# Side-chain edits in a minibinder against CbpM

The target is the chaperone modulatory protein CbpM from Amorphus, or possibly one domain of it.

Target sequence: MSYTEDQVVATVETLSVERLRRWVAEGWIIPATGEAVLTFTEIDVARVRLVCHLTDELDVGEEAVPVILSLLDQVHGLRGELKRLAGAIERQPETVRDAIRRELEPDRTG

Starting binder, 82 residues: MSRRFRRWTERQLRRYGIDPDELSDRQFEVAAILALILYLQYRAKGRFGRPSRRERRRARRTFEAMVELAEKIFRRLFGDDQ

This is the structural model for those sequences.
């Protein structure tokens, strides 16, 4: 499902087109460029809704917004990388997997 | 996440009426970000004491928005939702 600029503004309370365009220009929201119009995914809409809560309800300073968004992105990035790594390990020969398992013994913490 | 930071996070969430025992591990990681935001805003405004009913409601709505975003990103990247 994708949304036009006007549909996002209609869906998110207290959002104006001017605020949305500013956040796109700042790189806080990165919509797809379709056929000469911006399109927003459900992820983009959820991101916009969060920014509204941070700025309007929690009064977070604008310099902190991109840091918060980056932290949220990093949480999922790390989990995704771990999941991809686990998948790659599962595709290795059994001898390689056994060697890796030995290196990951629980009592290796300093 | 350190055990000390985890406990601090739980204390902050309870101040705002968010029950950490009901959160999945993934939701808890998101909640830790919220706890830091709330703490910094609370300190910046020079407030002490318990958050108001309105402040707790705002924190909850913000948390729900953060969780929604995080879950949608996770589904897009890994597709493990059935």
């Amino acid at each position: 499902m994708s949304y036009t600029e006007d549909q996002v503004v209609a869906t998110v309370e207290t959002l104006s087109v001017e605020r949305l365009r500013r956040w796109v220009a700042e790189g806080w929201i990165i919509p797809a460029t379709g056929e000469a119009v911006l399109t927003f995914t459900e992820i983009d809409v959820a991101r916009v809704r969060l920014v509204c809560h941070l700025t309007d309800e929690l009064d977070v300073g604008e310099e902190a917004v991109p840091v918060i968004l980056s932290l949220l992105d990093q949480v999922h990035g790390l989990r995704g990388e771990l999941k991809r790594l686990a998948g790659a390990i599962e595709r290795q020969p059994e001898t390689v997997r056994d060697a890796i398992r030995r290196e990951l013994e629980p009592d290796r913490t300093g | 996440m350190s055990r000390r930071f985890r406990r601090w996070t739980e204390r902050q969430l309870r101040r705002y009426g968010i029950d950490p025992d009901e959160l999945s591990d993934r939701q808890f990681e998101v909640a830790a970000i919220l706890a830091l935001i709330l703490y910094l805003q609370y300190r910046a405004k020079g407030r002490f004491g318990r958050p108001s009913r309105r402040e707790r409601r705002r924190a909850r709505r913000t948390f729900e928005a953060m969780v929604e975003l995080a879950e949608k990103i996770f589904r897009r990247l890994f597709g493990d939702d059935q």

The site is mostly helical. It includes the target's hydrophobic I43, L50, L58, I68 and L72, along with polar and charged residues such as R47, E57, H76 and R79. The binder faced it with its second and third helices.

All structures and effects described here were computed, and none was measured. Each mutant was made from, and compared with, the parent sequence, meaning the best design up to that point.

## L69Y

Introducing L69Y increased the binder's predicted affinity. Leucine, on helix 3, had packed against target A46 and R47. Tyrosine kept those contacts, reached target I43, L50, L72 and D73, and hydrogen-bonded to R47 and D73. Its ring and hydroxyl probably suited this partly hydrophobic, partly charged patch, outweighing the packing that binder A70 and I73 lost on target H76. The edit was carried forward.

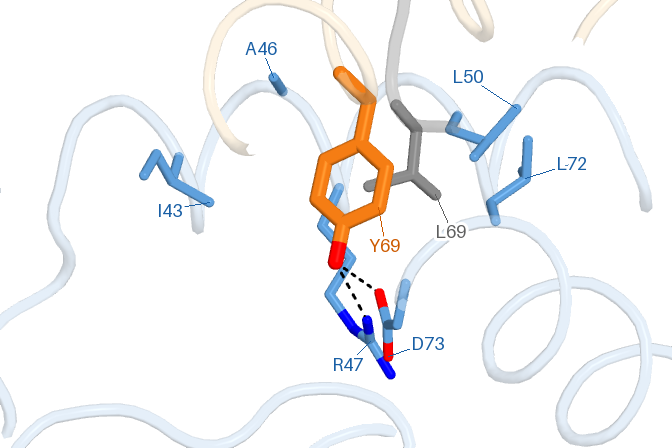
L69Y near target I43, R47, L50 and D73, with the old side chain gray, the new one orange and target residues blue. These views use one predicted model apiece and draw its polar contacts as dashes; some don't hold up in repeat predictions, and the text doesn't count them.

## E29I/Y69V

The verdict on E29I/Y69V was a greatly impaired binder, as modelled. No reliable complex emerged. Binder E29 had only grazed target V75 and H76, so losing the tyrosine's reach and hydrogen bonds was the likelier cause, although neither edit was tested alone.

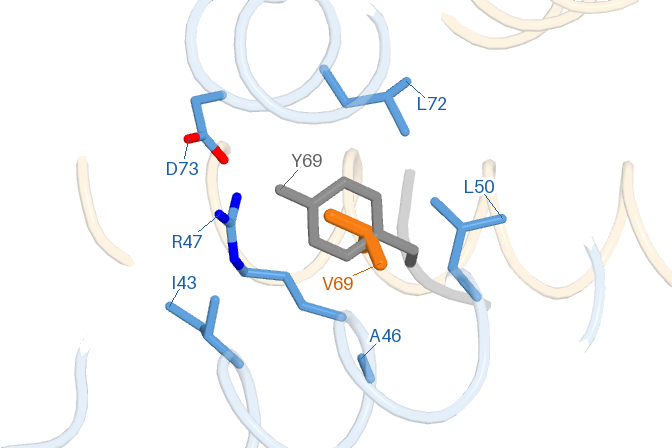
Y69V near target I43, R47, L50 and D73.

## F5S/E68P

Relative to the parent sequence, F5S/E68P greatly weakened the predicted association. The binder could not be placed with confidence. Its E68 had packed on target A46 and formed a salt bridge with R49, while F5, on helix 1, had no stable target contact. Proline may have distorted helix 3, and serine may have loosened the binder's own fold.

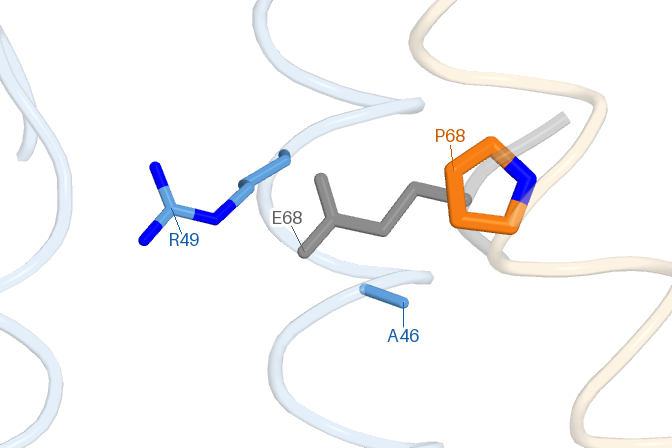
E68P near target A46 and R49.

## V30F/Q41K/E68N

V30F/Q41K/E68N was predicted to bind far worse. The binding mode became uncertain. Binder V30 had brushed target L72 and V75, and Q41 had hydrogen-bonded to the backbone of target L58 and D59 while packing on V60. Asparagine also removed the charge that binder E68 had paired with target R49. The effects could not be separated.

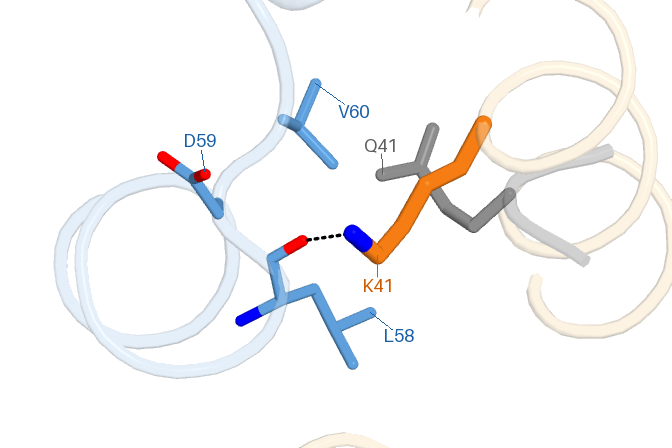
Q41K near target L58, D59 and V60.

## R58K

Introducing R58K left predicted affinity about unchanged. Lysine still packed on target E57 but lost arginine's salt bridge, while binder V30 gained packing on target L72. That salt bridge therefore seemed dispensable, at least with a positive charge retained. The parent sequence kept arginine.

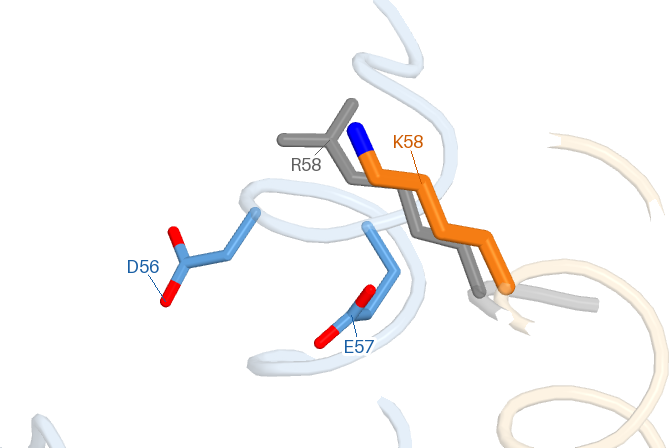
R58K near target D56 and E57.

## I37M/T62K

I37M/T62K was modelled as a much poorer binder. It had no dependable placement on the target. Binder I37 had packed on target I68, and T62 against target H53 and L58. A long, charged lysine may have fitted badly in the threonine's space, though methionine could also have contributed.

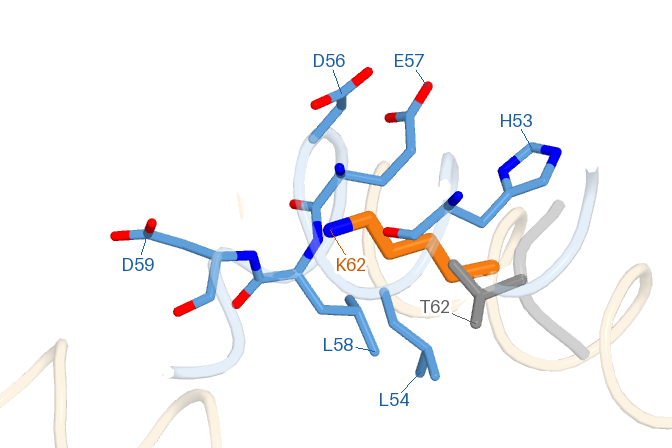
T62K laid onto the earlier design's pose, near target H53, L54, E57 and L58.

## T62W

Against the parent sequence, T62W sharply weakened the predicted association. This single edit was enough to leave the complex uncertain. Tryptophan was probably too bulky for the space threonine occupied against target H53 and L58.

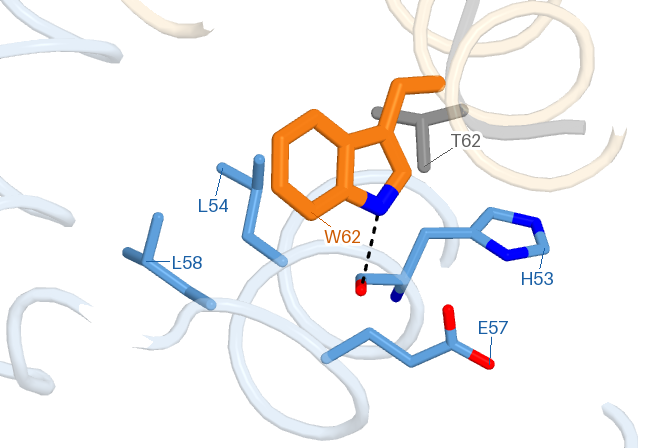
T62W near target H53, L54, E57 and L58.

## Q41V/E68R

Q41V/E68R made the binder bind worse in the prediction. Valine kept the packing on target V60, but its side chain could not hydrogen-bond to the target backbone. Arginine lost glutamate's contacts with target A46 and R49, plausibly because R49 repelled it. Either loss could have mattered.

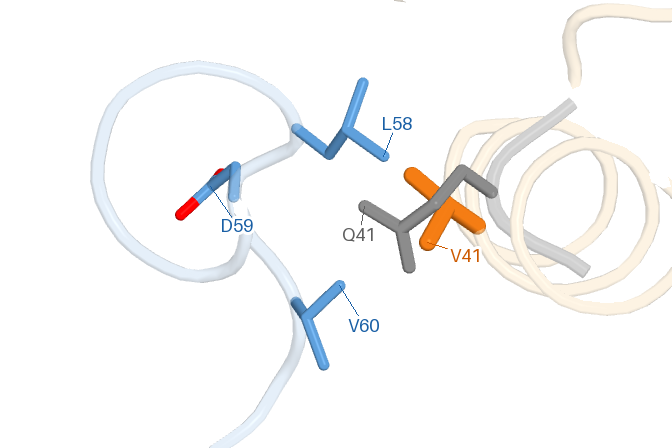
Q41V near target L58, D59 and V60.

## L38M/R58E

Introducing L38M/R58E decreased predicted affinity. Methionine did not maintain leucine's packing on target L58. Glutamate still touched target E57, but replaced a salt bridge with neighboring negative charges. Both changes were plausible costs.

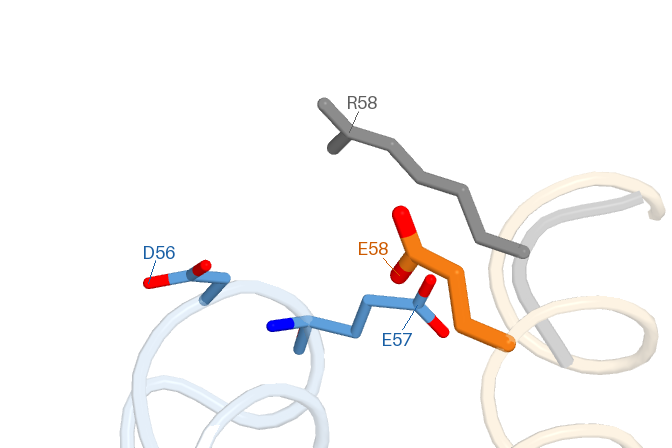
R58E near target D56 and E57.

## L40E/Q41A/A70S

The modelled verdict on L40E/Q41A/A70S was a roughly equivalent binder. Binder position 40 made no stable target contact with either side chain, and alanine gave up glutamine's contacts. Serine packed on and hydrogen-bonded to target H76, which A70 had only grazed. Binder R26 and K45 gained packing on target R79 and D59, respectively, while binder I33 lost target L71. Gains may have offset losses, so Q41 was evidently replaceable in this setting. The parent sequence stayed as it was.

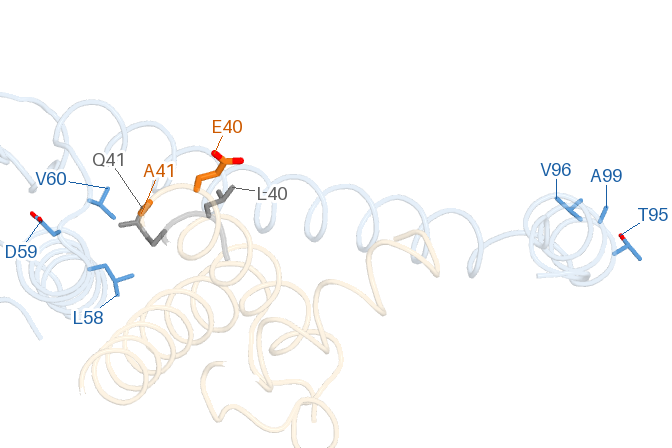
Q41A and L40E, with target L58, D59, V60, T95, V96 and A99.

## F5Y/R58L

Compared with the parent sequence, F5Y/R58L weakened the predicted association. Binder position 5 stayed out of steady contact. Leucine packed on target E57 without a salt bridge, and added packing by binder R61 on target H53 and binder A70 on target H76 did not compensate. Since lysine had lost the same bridge harmlessly, the positive charge may have been what counted, though F5Y could have affected the fold.

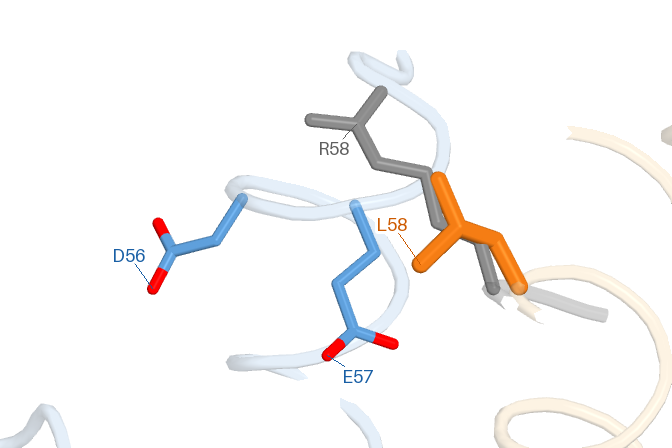
R58L near target D56 and E57.

## E29D/I73V

E29D/I73V was predicted to bind better. Glutamate had only brushed target V75 and H76, whereas the shorter aspartate formed a salt bridge with target R79. Binder position 73 touched the target only lightly before and after. The new charge pair was the likelier source of the gain, though it was not isolated. Both edits were carried forward.

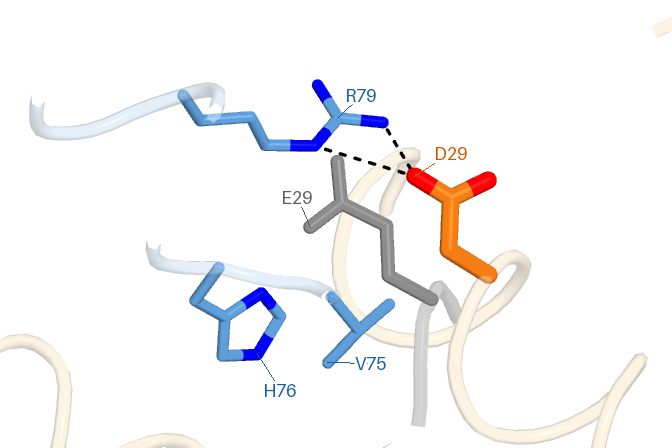
E29D near target V75, H76 and R79.

## Q41Y/T62V

Introducing Q41Y/T62V lowered predicted affinity. Tyrosine kept the hydrogen bond to the backbone of target L58 and packed on L58 and D59, but lost the D59 hydrogen bond and the V60 contact. Valine retained threonine's packing and added target E57. These contacts did not clearly explain the decline.

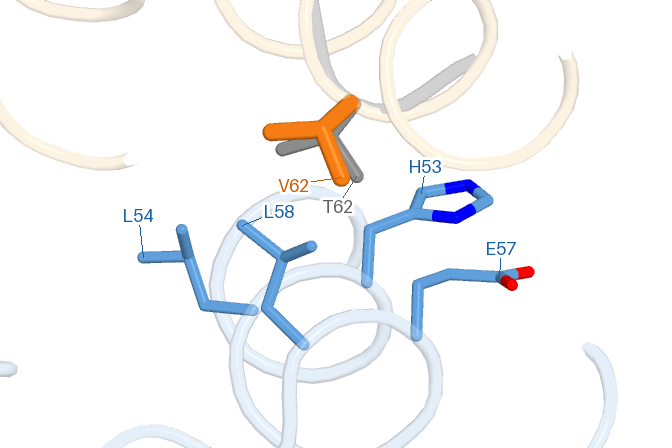
T62V near target H53, L54, E57 and L58.

## D25S/L38D

D25S/L38D was modelled as a severely impaired binder. No trustworthy pose was found. Binder D25 had made only slight contact with target R79, whereas L38 had packed on target L58. Placing a carboxylate against that hydrophobic side chain was probably the larger problem.

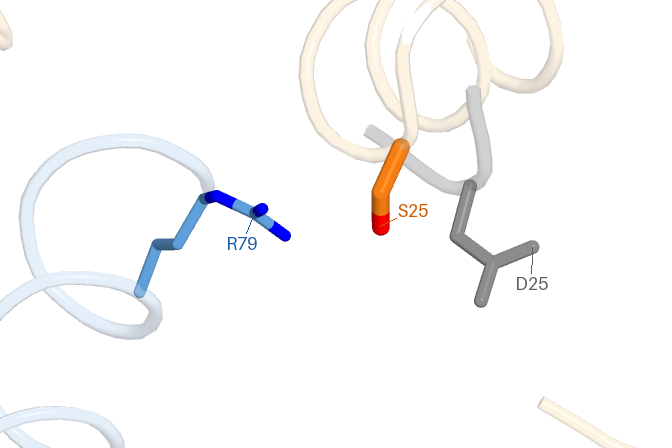
D25S near target R79.

## A70G/K72L/Q82D

Relative to the parent sequence, A70G/K72L/Q82D strengthened the predicted association. Glycine reduced alanine's packing on target H76 to a light touch. Lysine had packed on target I43 and A46, and leucine instead packed on E42 and I43. The terminal aspartate grazed target K83, on which binder F74 and F78 also gained packing. Better hydrophobic contact along the end of helix 3 may have helped, but no single edit could be credited. All three were carried forward.

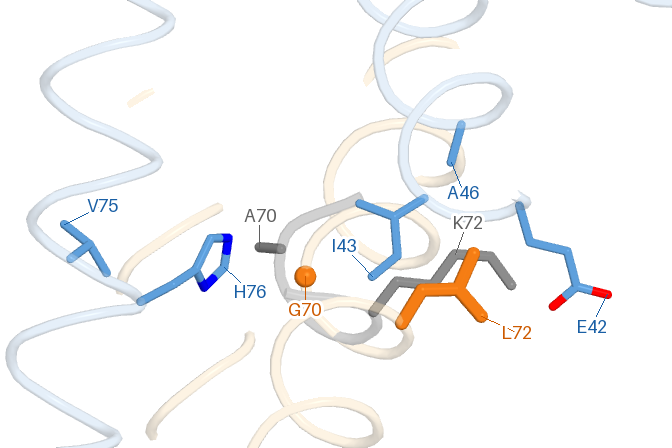
K72L and A70G near target E42, I43, A46, V75 and H76.

## L40E/V73I

L40E/V73I made the binder bind better in the prediction. Binder position 40 again had no stable target contact. The restored isoleucine packed on target I43 and H76, which valine had only brushed, and binder F74 moved from target K83 to H76, R79 and G80. The extra carbon probably filled the interface better, although an indirect effect of L40E remained possible. Both edits were kept.

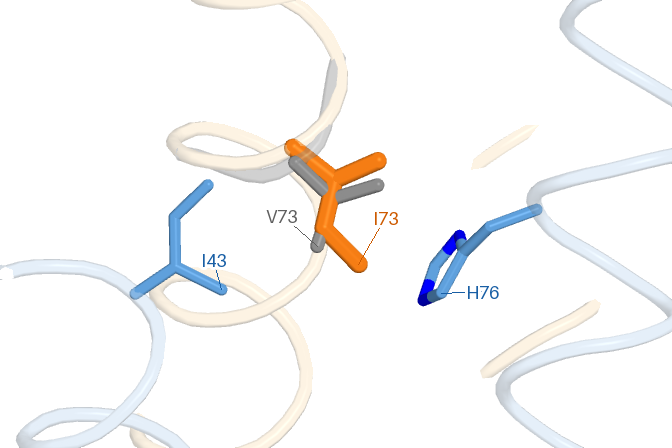
V73I near target I43 and H76.

## L40E/E29D/L69Y/A70G/K72L/Q82D combined

The last mutant was the best overall. It was predicted to bind far better than the starting design, with a confidently modelled interface.

Final binder: MSRRFRRWTERQLRRYGIDPDELSDRQFDVAAILALILYEQYRAKGRFGRPSRRERRRARRTFEAMVEYGELIFRRLFGDDD

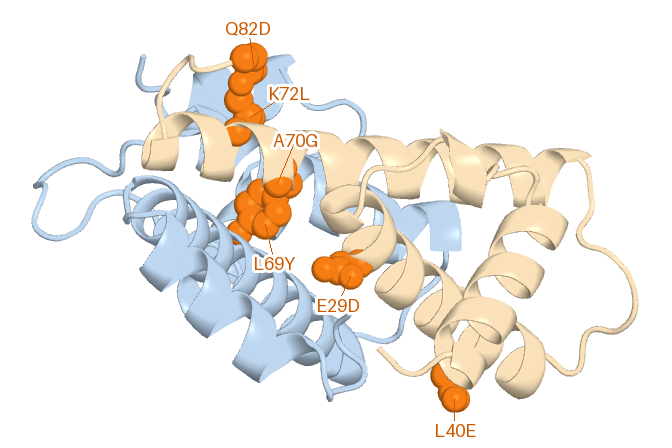
The final complex, with the target pale blue, the binder pale orange and side chains that differ from the start shown as orange spheres.

## What the predictions favor on CbpM

The best-supported preference was tyrosine at binder position 69, packing among target I43, A46, R47 and L50 and hydrogen-bonding to R47 and D73. Around it, the favored design placed binder L72 and I73 against target I43, and binder F74 and F78 along the target helix from H76 to K83. Binder V30, I33, I37, L38 and M66 supplied hydrophobic packing on target L50, L58, I68, L71 and L72, though none was tested alone.

The predictions also favored a compact residue at binder position 62, where threonine was never bettered. The preferred charges appeared to be aspartate at binder position 29, facing target R79, and arginine or lysine at binder position 58, facing target E57. Binder Q41 offered a hydrogen bond to the target backbone but was not indispensable.

The clearest thing to avoid was bulk at binder position 62. Combined edits also argued, less firmly, against a small residue at binder position 69, an acid at 38 or 58, and proline or arginine at 68.